# Mutating a minibinder against a Fictibacillus zinc finger protein

The target is a treble clef zinc finger domain-containing protein from Fictibacillus, possibly just one domain of it.

Target sequence: MKQMLLPSKLLSQWHPTKNKGIEPGQTSFGSYEYIWWVCSKGHEWGSTIRERYKKNLECSDCVREERALKRSYQFEEVKSETLAVADPELSQQWHPSRNYNLSVTDVDSQEDWPRRWWMCKRGHEWEETVKNRIHNPKSVCVYCSDKKAYEKNCLATVHPELIKEWSTINNEITPQEVVYNSNEEVAWVCEKGHVWREKIRKRIKNKSRCPECTKIEQSLYMMYPEIAAEWHPDRNGTMFGVHKTPKDVSVTSYNNVWWICKNCGEEYTARVKDRVKGVGCQSCSNK

Starting binder sequence: MSREFYDLVYEILDEYGYSEKQKSRLFRNLMRFLKKLGMGKNSSREEVRRVIELFLRFLKEKQ

Folding the sequences together gives this model.
Amino acid sequence: MKQMLLPSKLLSQWHPTKNKGIEPGQTSFGSYEYIWWVCSKGHEWGSTIRERYKKNLECSDCVREERALKRSYQFEEVKSETLAVADPELSQQWHPSRNYNLSVTDVDSQEDWPRRWWMCKRGHEWEETVKNRIHNPKSVCVYCSDKKAYEKNCLATVHPELIKEWSTINNEITPQEVVYNSNEEVAWVCEKGHVWREKIRKRIKNKSRCPECTKIEQSLYMMYPEIAAEWHPDRNGTMFGVHKTPKDVSVTSYNNVWWICKNCGEEYTARVKDRVKGVGCQSCSNK
Amino acid sequence: MSREFYDLVYEILDEYGYSEKQKSRLFRNLMRFLKKLGMGKNSSREEVRRVIELFLRFLKEKQ
Repeated sequence: MKQMLLPSKLLSQWHPTKNKGIEPGQTSFGSYEYIWWVCSKGHEWGSTIRERYKKNLECSDCVREERALKRSYQFEEVKSETLAVADPELSQQWHPSRNYNLSVTDVDSQEDWPRRWWMCKRGHEWEETVKNRIHNPKSVCVYCSDKKAYEKNCLATVHPELIKEWSTINNEITPQEVVYNSNEEVAWVCEKGHVWREKIRKRIKNKSRCPECTKIEQSLYMMYPEIAAEWHPDRNGTMFGVHKTPKDVSVTSYNNVWWICKNCGEEYTARVKDRVKGVGCQSCSNK
Repeated sequence: MSREFYDLVYEILDEYGYSEKQKSRLFRNLMRFLKKLGMGKNSSREEVRRVIELFLRFLKEKQ
């Protein structure tokens, strides 16, 4: 005779420890034997297999909880206005073809999911919930408001002069992917290869140039090259583990640094500002 | 509720063949019911489906 199998639900609810000596395959569906059961919520009860199989006896705690939930739950009747009634002006931006067959008369003004498609007067398309469109005054076309980049408002189009200094290597995004006035901090590179990071909006506002080039233009190196040529190559690079050069120093610096006189070879210290004022090698000035 | 959870619920309703209009109509009450029963982003798909089936049964019985 073929072995009868308990339904999978009853098998899954067979108590693992309270039925010692009784296995699921050792009983018949008509058995009056008292079996311990456990539901997925951990409620335990006893009943016969006959009661479970023929009377569909279930966990009484779960049944009671479900009945209580049903009695206490009130379905909120949807009485709110449609989008068409609630905001006729906004309804003009309802996307004509990307909202399935739904119209502005089919959707609840309080709908907070899913996002629906909109189209502005300029033809831009975007997604947003009906509720947010109605109740959030900042919920507008993301392209017309310059929140999202497209061909006409991207950095590459509005400020093409800055593209020469866009660091392709150090940026994951392109000038076409950012709005012209973005708050995004990006990497720039000048024609001399100096790299720096600066927010797009800040760079445009301040008309920033490469900070390293600016520092060099105002440096001892650029303004007094003959004095800079006497900068000691080996004795000025140890402060804080950073090698200092004449490009790193302002002509007004009070830093006392090492020099090599090109006339006599003498090594000496002097402040940068004093060198600029004409203080030089003492050995040469005494002869 | 997370966006991922909302998408899950919407996908399950699709499995039952509800139109977009039907889903739009019932979604608010369904999400309130799911929240009342502790469903969220950490709930398994099977748990969420079972609760949705319970909600749909209640809805049919009250209409």

All structures and binding outcomes here are computed predictions, not measurements.

## Trial 1

Problem: In the starting binder, Phe27 rests on target Trp113, Leu54 on target Glu66, and Phe58 on target Glu66, Leu69, Lys70 and Phe75. Do Phe27→Arg, Leu54→Phe and Phe58→Leu together weaken or strengthen predicted binding?

Solution: They weaken it, so the start remains the working design. No reliable binding position emerges. Removing two aromatic rings from their partners may be costly, but no single mutation can be blamed.

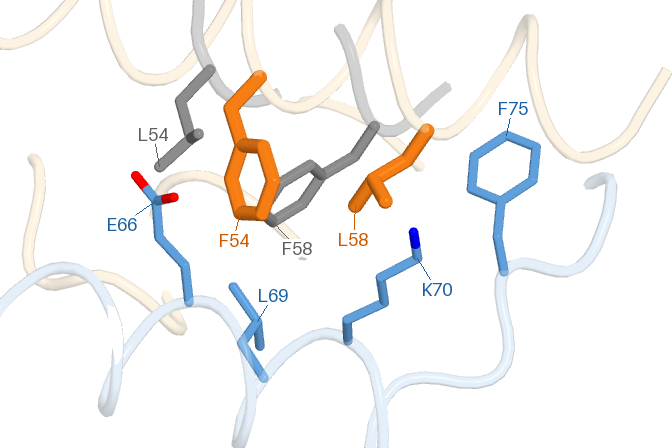
Phe58→Leu and Leu54→Phe, with old side chains gray and new ones orange, beside target Glu66, Leu69, Lys70 and Phe75 in blue. Dashes in these pictures mark polar contacts in a single prediction; a bond that most other predictions lack is treated as absent in the text.

## Trial 2

Problem: Binder Leu54, in helix 3, touches target Glu66. What binding outcome is expected from Leu54→Ile?

Solution: Likely comparable to the working design, which stays. Isoleucine keeps that contact, as seems reasonable for an equally sized hydrophobic residue.

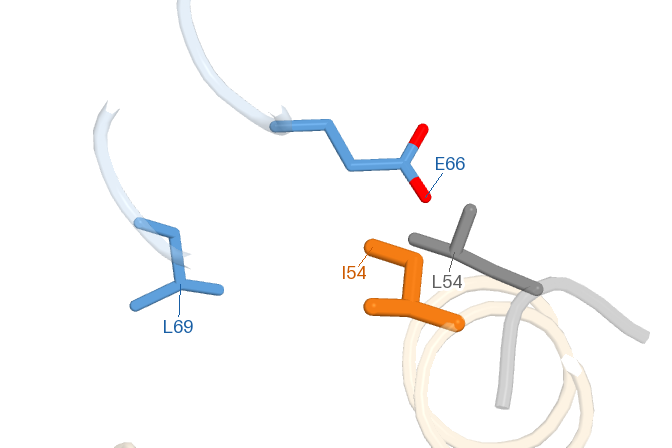
Leu54→Ile beside target Glu66 and Leu69.

## Trial 3

Problem: Binder Asn29, in helix 2, lies against target Phe75 and Glu76, hydrogen bonding to the latter's backbone and, through its own backbone, to target Tyr73. How does Asn29→Asp affect binding strength?

Solution: Predicted strength decreases, and the mutation is dropped. The binder cannot be placed with confidence. Aspartate lacks the amide's hydrogen bond donor, and its charge probably repels target Glu76.

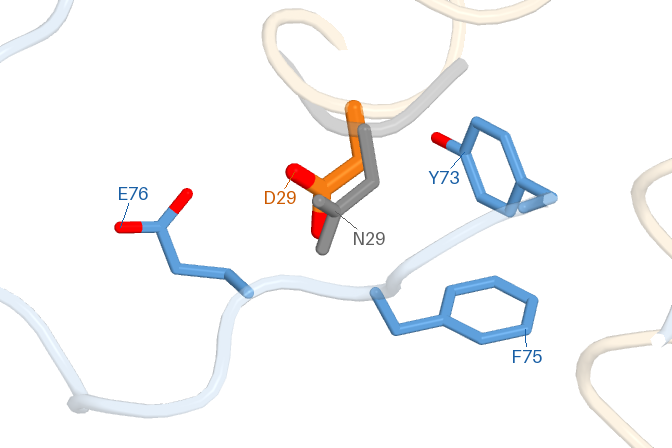
Asn29→Asp with target Tyr73, Phe75 and Glu76.

## Trial 4

Problem: Binder Glu20, in helix 2, touches target Tyr100 and forms a salt bridge with target Arg116. Is the Glu20→Asp variant expected to keep, gain or lose binding?

Solution: It is likely to lose binding, so glutamate stays. Aspartate touches target Leu102 instead of either former partner. It has the same charge but seems too short to make the bridge.

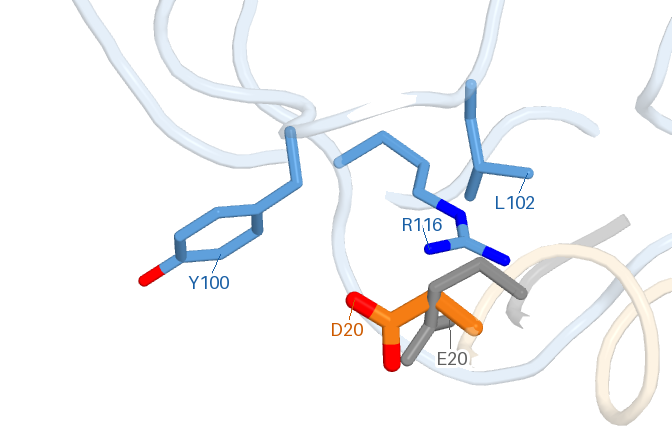
Glu20→Asp near target Tyr100, Leu102 and Arg116.

## Trial 5

Problem: Binder Lys36, in helix 2, hydrogen bonds to target Ser72. Is Lys36→Ala worth synthesizing for tighter binding?

Solution: Likely yes: predicted binding improves, and Ala36 enters the working design. Its backbone hydrogen bonds to target Arg71, and the binder shifts. Binder Arg28 and Asn29 now reach target Val78, while binder Arg32 loses its salt bridge with target Glu76. Removing the long lysine may let the helix settle more favorably.

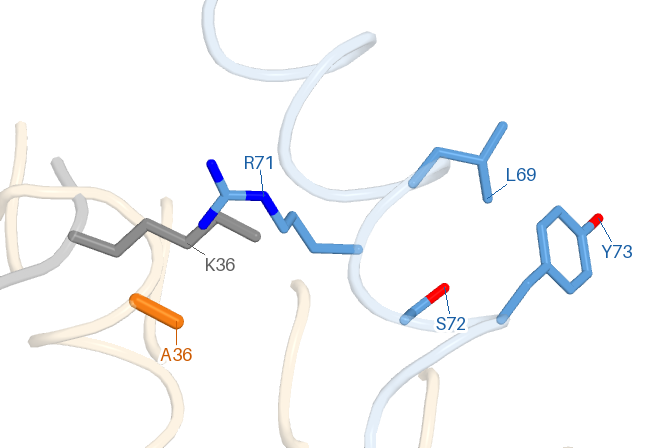
Lys36→Ala beside target Leu69, Arg71, Ser72 and Tyr73.

## Trial 6

Problem: In binder helix 1, Tyr6 contacts target Trp113 and Tyr10 contacts target Pro114. In helix 2, Leu37 meets target Arg67, Ala68 and Arg71. Do Tyr6→Trp, Tyr10→Leu and Leu37→Val weaken or strengthen binding?

Solution: They weaken predicted binding, and none is kept. Trp6 still meets target Trp113, Leu10 only grazes that ring, and Val37 touches target Leu69. The binder shifts, and its Arg32 and Phe33 leave target Phe75. The smaller side chains may support the helices less well, though their effects cannot be separated.

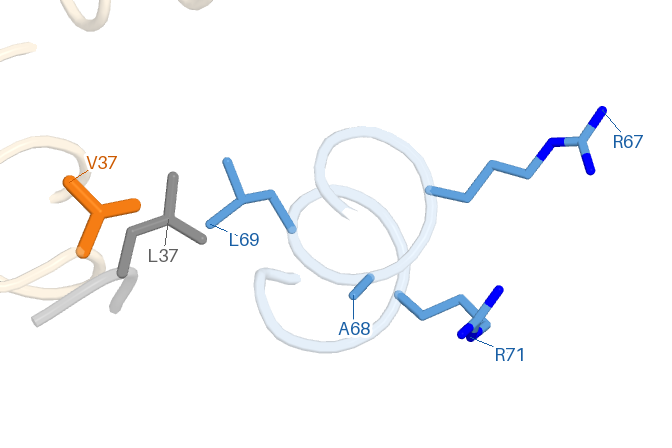
Leu37→Val among target Arg67, Ala68, Leu69 and Arg71.

## Trial 7

Problem: Binder Lys62, near the end of helix 3, just brushes target Phe75. What is the impact of Lys62→Arg on binding strength?

Solution: Modelled strength increases, and Arg62 is carried forward. It hydrogen bonds to the backbone of target Ser72 and Phe75. Arginine's broad guanidinium group offers several donors and probably spans these sites better than lysine can.

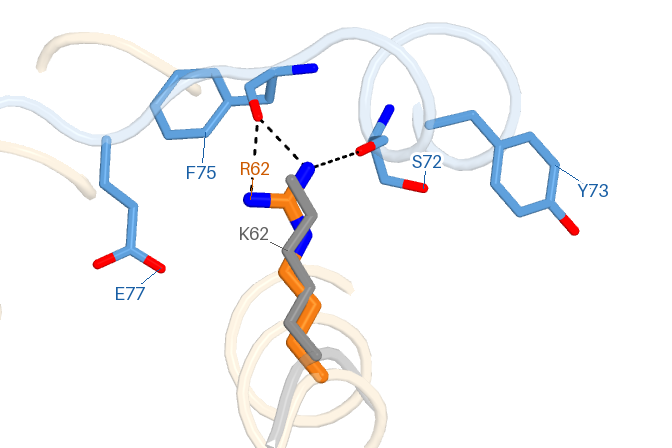
Lys62→Arg with target Ser72, Tyr73, Phe75 and Glu77.

## Trial 8

Problem: Binder Tyr6 hydrogen bonds to target Asp112 and leans on target Trp113. Binder Gln22, in helix 2, has no lasting contact, and Leu54 now touches target Glu65. Should Tyr6→Lys, Gln22→Glu and Leu54→Ile keep, gain or lose binding?

Solution: A gain is predicted, and all three join the working design. Lys6 forms a salt bridge with target Asp112 while still lying against target Trp113. Glu22 finds no stable partner, and Ile54 meets target Glu65 and Ala68. The new charge pair plausibly helps offset lost hydrogen bonds from binder Ala36 to target Arg71 and binder Arg62 to target Ser72, but this trial alone cannot assign credit.

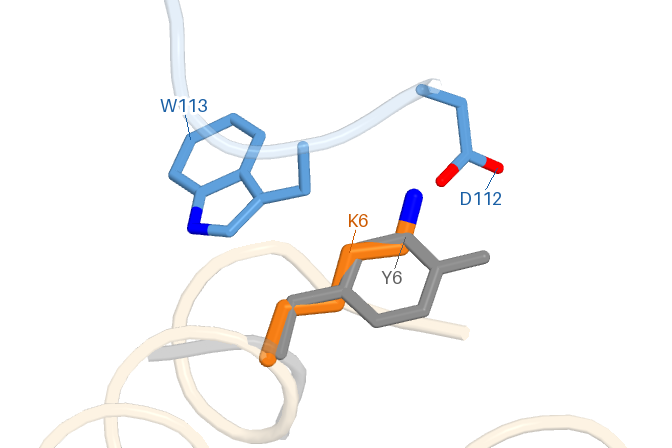
Tyr6→Lys beside target Asp112 and Trp113.

## Trial 9

Problem: Binder Tyr18 sits in a loop without persistent target contact. Is Tyr18→Val worth making if the goal is tighter binding?

Solution: No, it is predicted to bind worse and is discarded. Valine has no regular partner either. Binder Arg28 loses its salt bridge with target Asp108, whose backbone now hydrogen bonds to binder Ser24. Direct contacts do not explain the result; the loop may help position helix 2.

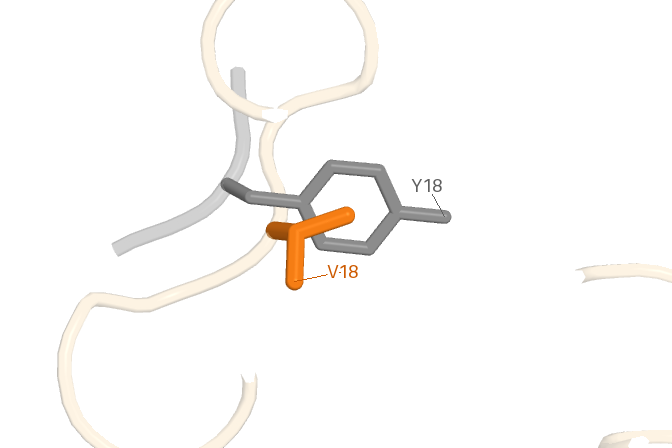
Tyr18→Val, with no target residue near enough to draw.

## Trial 10

Problem: Binder Lys6 pairs with target Asp112 and lies along target Trp113. Does Lys6→Tyr weaken or strengthen binding?

Solution: It weakens computed binding, so lysine stays. Tyrosine retains the tryptophan contact but not the salt bridge, and binder Glu20 also loses its bridge to target Arg116. This reversal isolates position 6, suggesting that positive charge there contributes to the gain in trial 8.

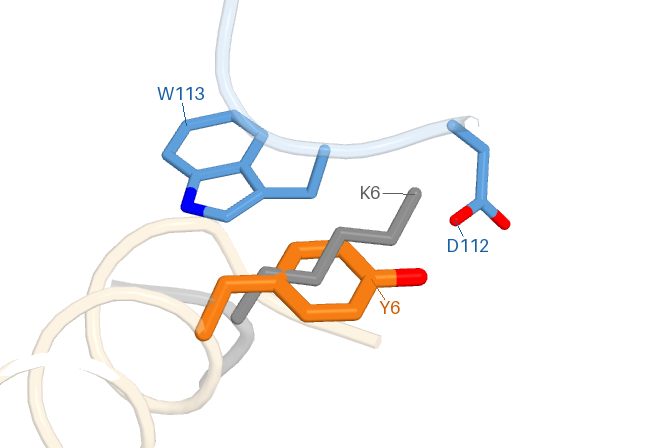
Lys6→Tyr beside target Asp112 and Trp113.

## Trial 11

Problem: Binder Glu47, in helix 3, rests against target Arg64 and forms a salt bridge with it. How is Glu47→Val expected to compare with the working design?

Solution: Binding is likely comparable, and glutamate remains. Valine touches target Asp61 and Arg64, while binder Val51 gains contact with target Ala68. Added packing may compensate for the bridge, or the bridge may contribute little.

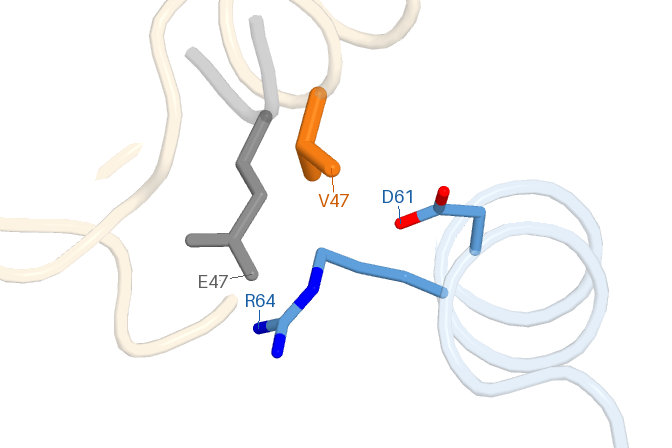
Glu47→Val near target Asp61 and Arg64.

## Trial 12

Problem: In binder helix 2, Ser24 hydrogen bonds to target Glu111, while Arg32 lies against target Phe75 and Val78 and bonds to the backbone of target Glu76. Binder Arg57, in helix 3, has no stable partner. What do Ser24→Asn, Arg32→Lys and Arg57→Lys do to binding strength?

Solution: Predicted strength decreases sharply, and all are dropped. No dependable complex emerges. Asparagine may crowd serine's site, and lysine may fail to reproduce the contacts of Arg32, but neither explanation is tested alone.

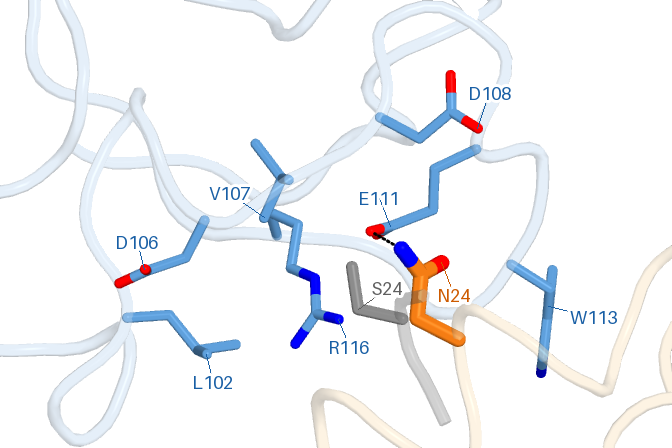
Ser24→Asn amid target residues including Asp106, Asp108, Glu111 and Trp113.

## Trial 13

Problem: Binder Arg32 engages target Phe75, Val78 and the Glu76 backbone. Is Arg32→Trp expected to keep, gain or lose binding?

Solution: A large loss is predicted, so arginine stays. Tryptophan retains only the contact with target Val78. Its rigid ring apparently cannot replace a flexible chain that both packs and reaches a backbone carbonyl.

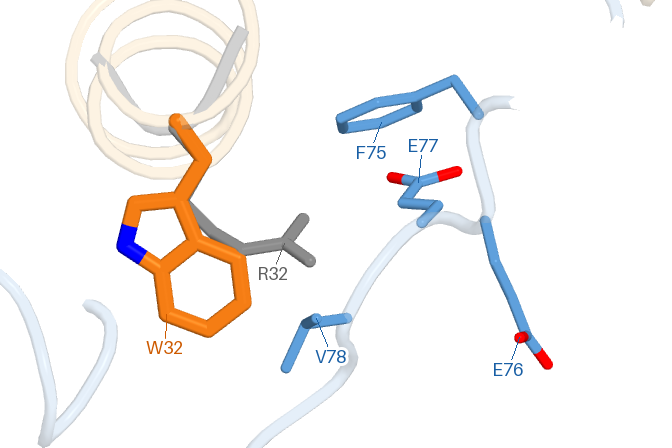
Arg32→Trp with target Phe75, Glu76, Glu77 and Val78.

## Trial 14

Problem: Binder Leu37 touches target Ala68 and Arg71, while binder Ser19, in a loop, and Glu53, in helix 3, lack lasting contacts. Is a variant with Ser19→Thr, Leu37→Met and Glu53→Arg worth synthesizing for tighter binding?

Solution: Probably not; predicted binding looks unchanged, and the working design stands. Met37 additionally reaches target Arg67, and binder Ala36 regains its backbone bond to target Arg71. Thr19 and Arg53 remain unengaged. Methionine seems tolerated, but the extra contacts bring no clear benefit.

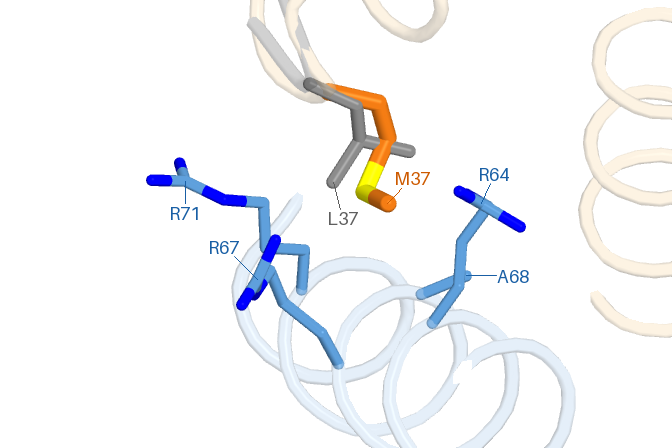
Leu37→Met near target Arg64, Arg67, Ala68 and Arg71.

## Trial 15

Problem: Binder Lys21, in helix 2, lies against target Leu102 and Asp106. Does Lys21→Tyr weaken or strengthen binding?

Solution: It greatly weakens predicted binding and is not kept. Tyrosine touches the same residues, but binder Phe33 loses target Arg71 and Phe75, and binder Leu37 loses target Arg71. Added bulk, or removing positive charge beside an aspartate, may unsettle the whole helix.

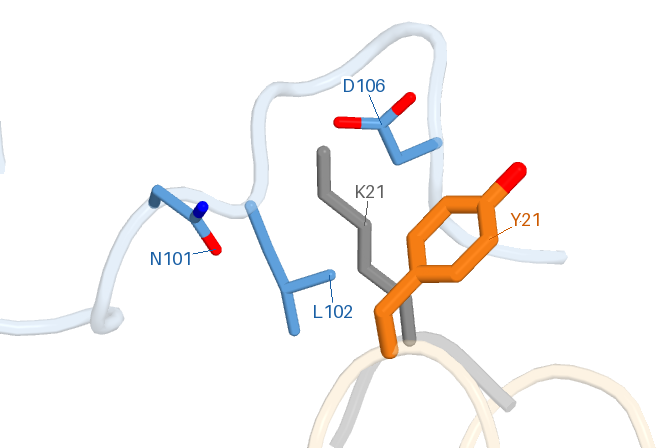
Lys21→Tyr beside target Asn101, Leu102 and Asp106.

## What the target wants from a binder

The best design comes from trial 8 and carries Tyr6→Lys, Gln22→Glu, Lys36→Ala, Leu54→Ile and Lys62→Arg. Its predicted binding is far better than the start's, with moderate confidence in the modelled interface.

Final binder sequence: MSREFKDLVYEILDEYGYSEKEKSRLFRNLMRFLKALGMGKNSSREEVRRVIEIFLRFLKERQ

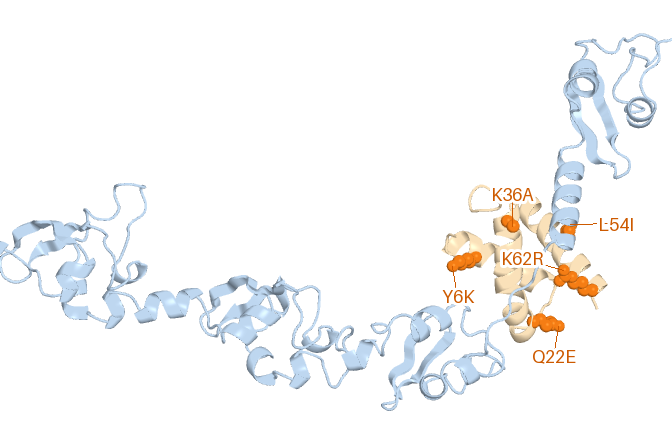
The final complex, with the target pale blue, the binder pale orange and mutated side chains as orange spheres.

In binder helix 1, the predictions favor lysine at position 6, pairing with target Asp112 beside target Trp113. Helix 2 carries much of the interface, favoring long, charged side chains: Glu20 for target Arg116, Lys21 beside target Asp106, and Arg32 along the target's Phe75–Val78 loop. Position 29 does better with an amide than an acid, and position 36 with small alanine than lysine. In helix 3, arginine is favored at position 62, although its contacts do not all persist.

Binder Ser24 and Arg28 add polar contacts, while Tyr10, Phe27, Phe33, Leu37, Phe55 and Phe58 supply packing, though none is tested alone. Positions 47 and 54 tolerate the substitutions tried.

The predictions argue against aromatic rings at binder positions 21 and 32, a shorter acid at 20, negative charge at 29, and valine at 18, even though that loop position has no steady hold on the target.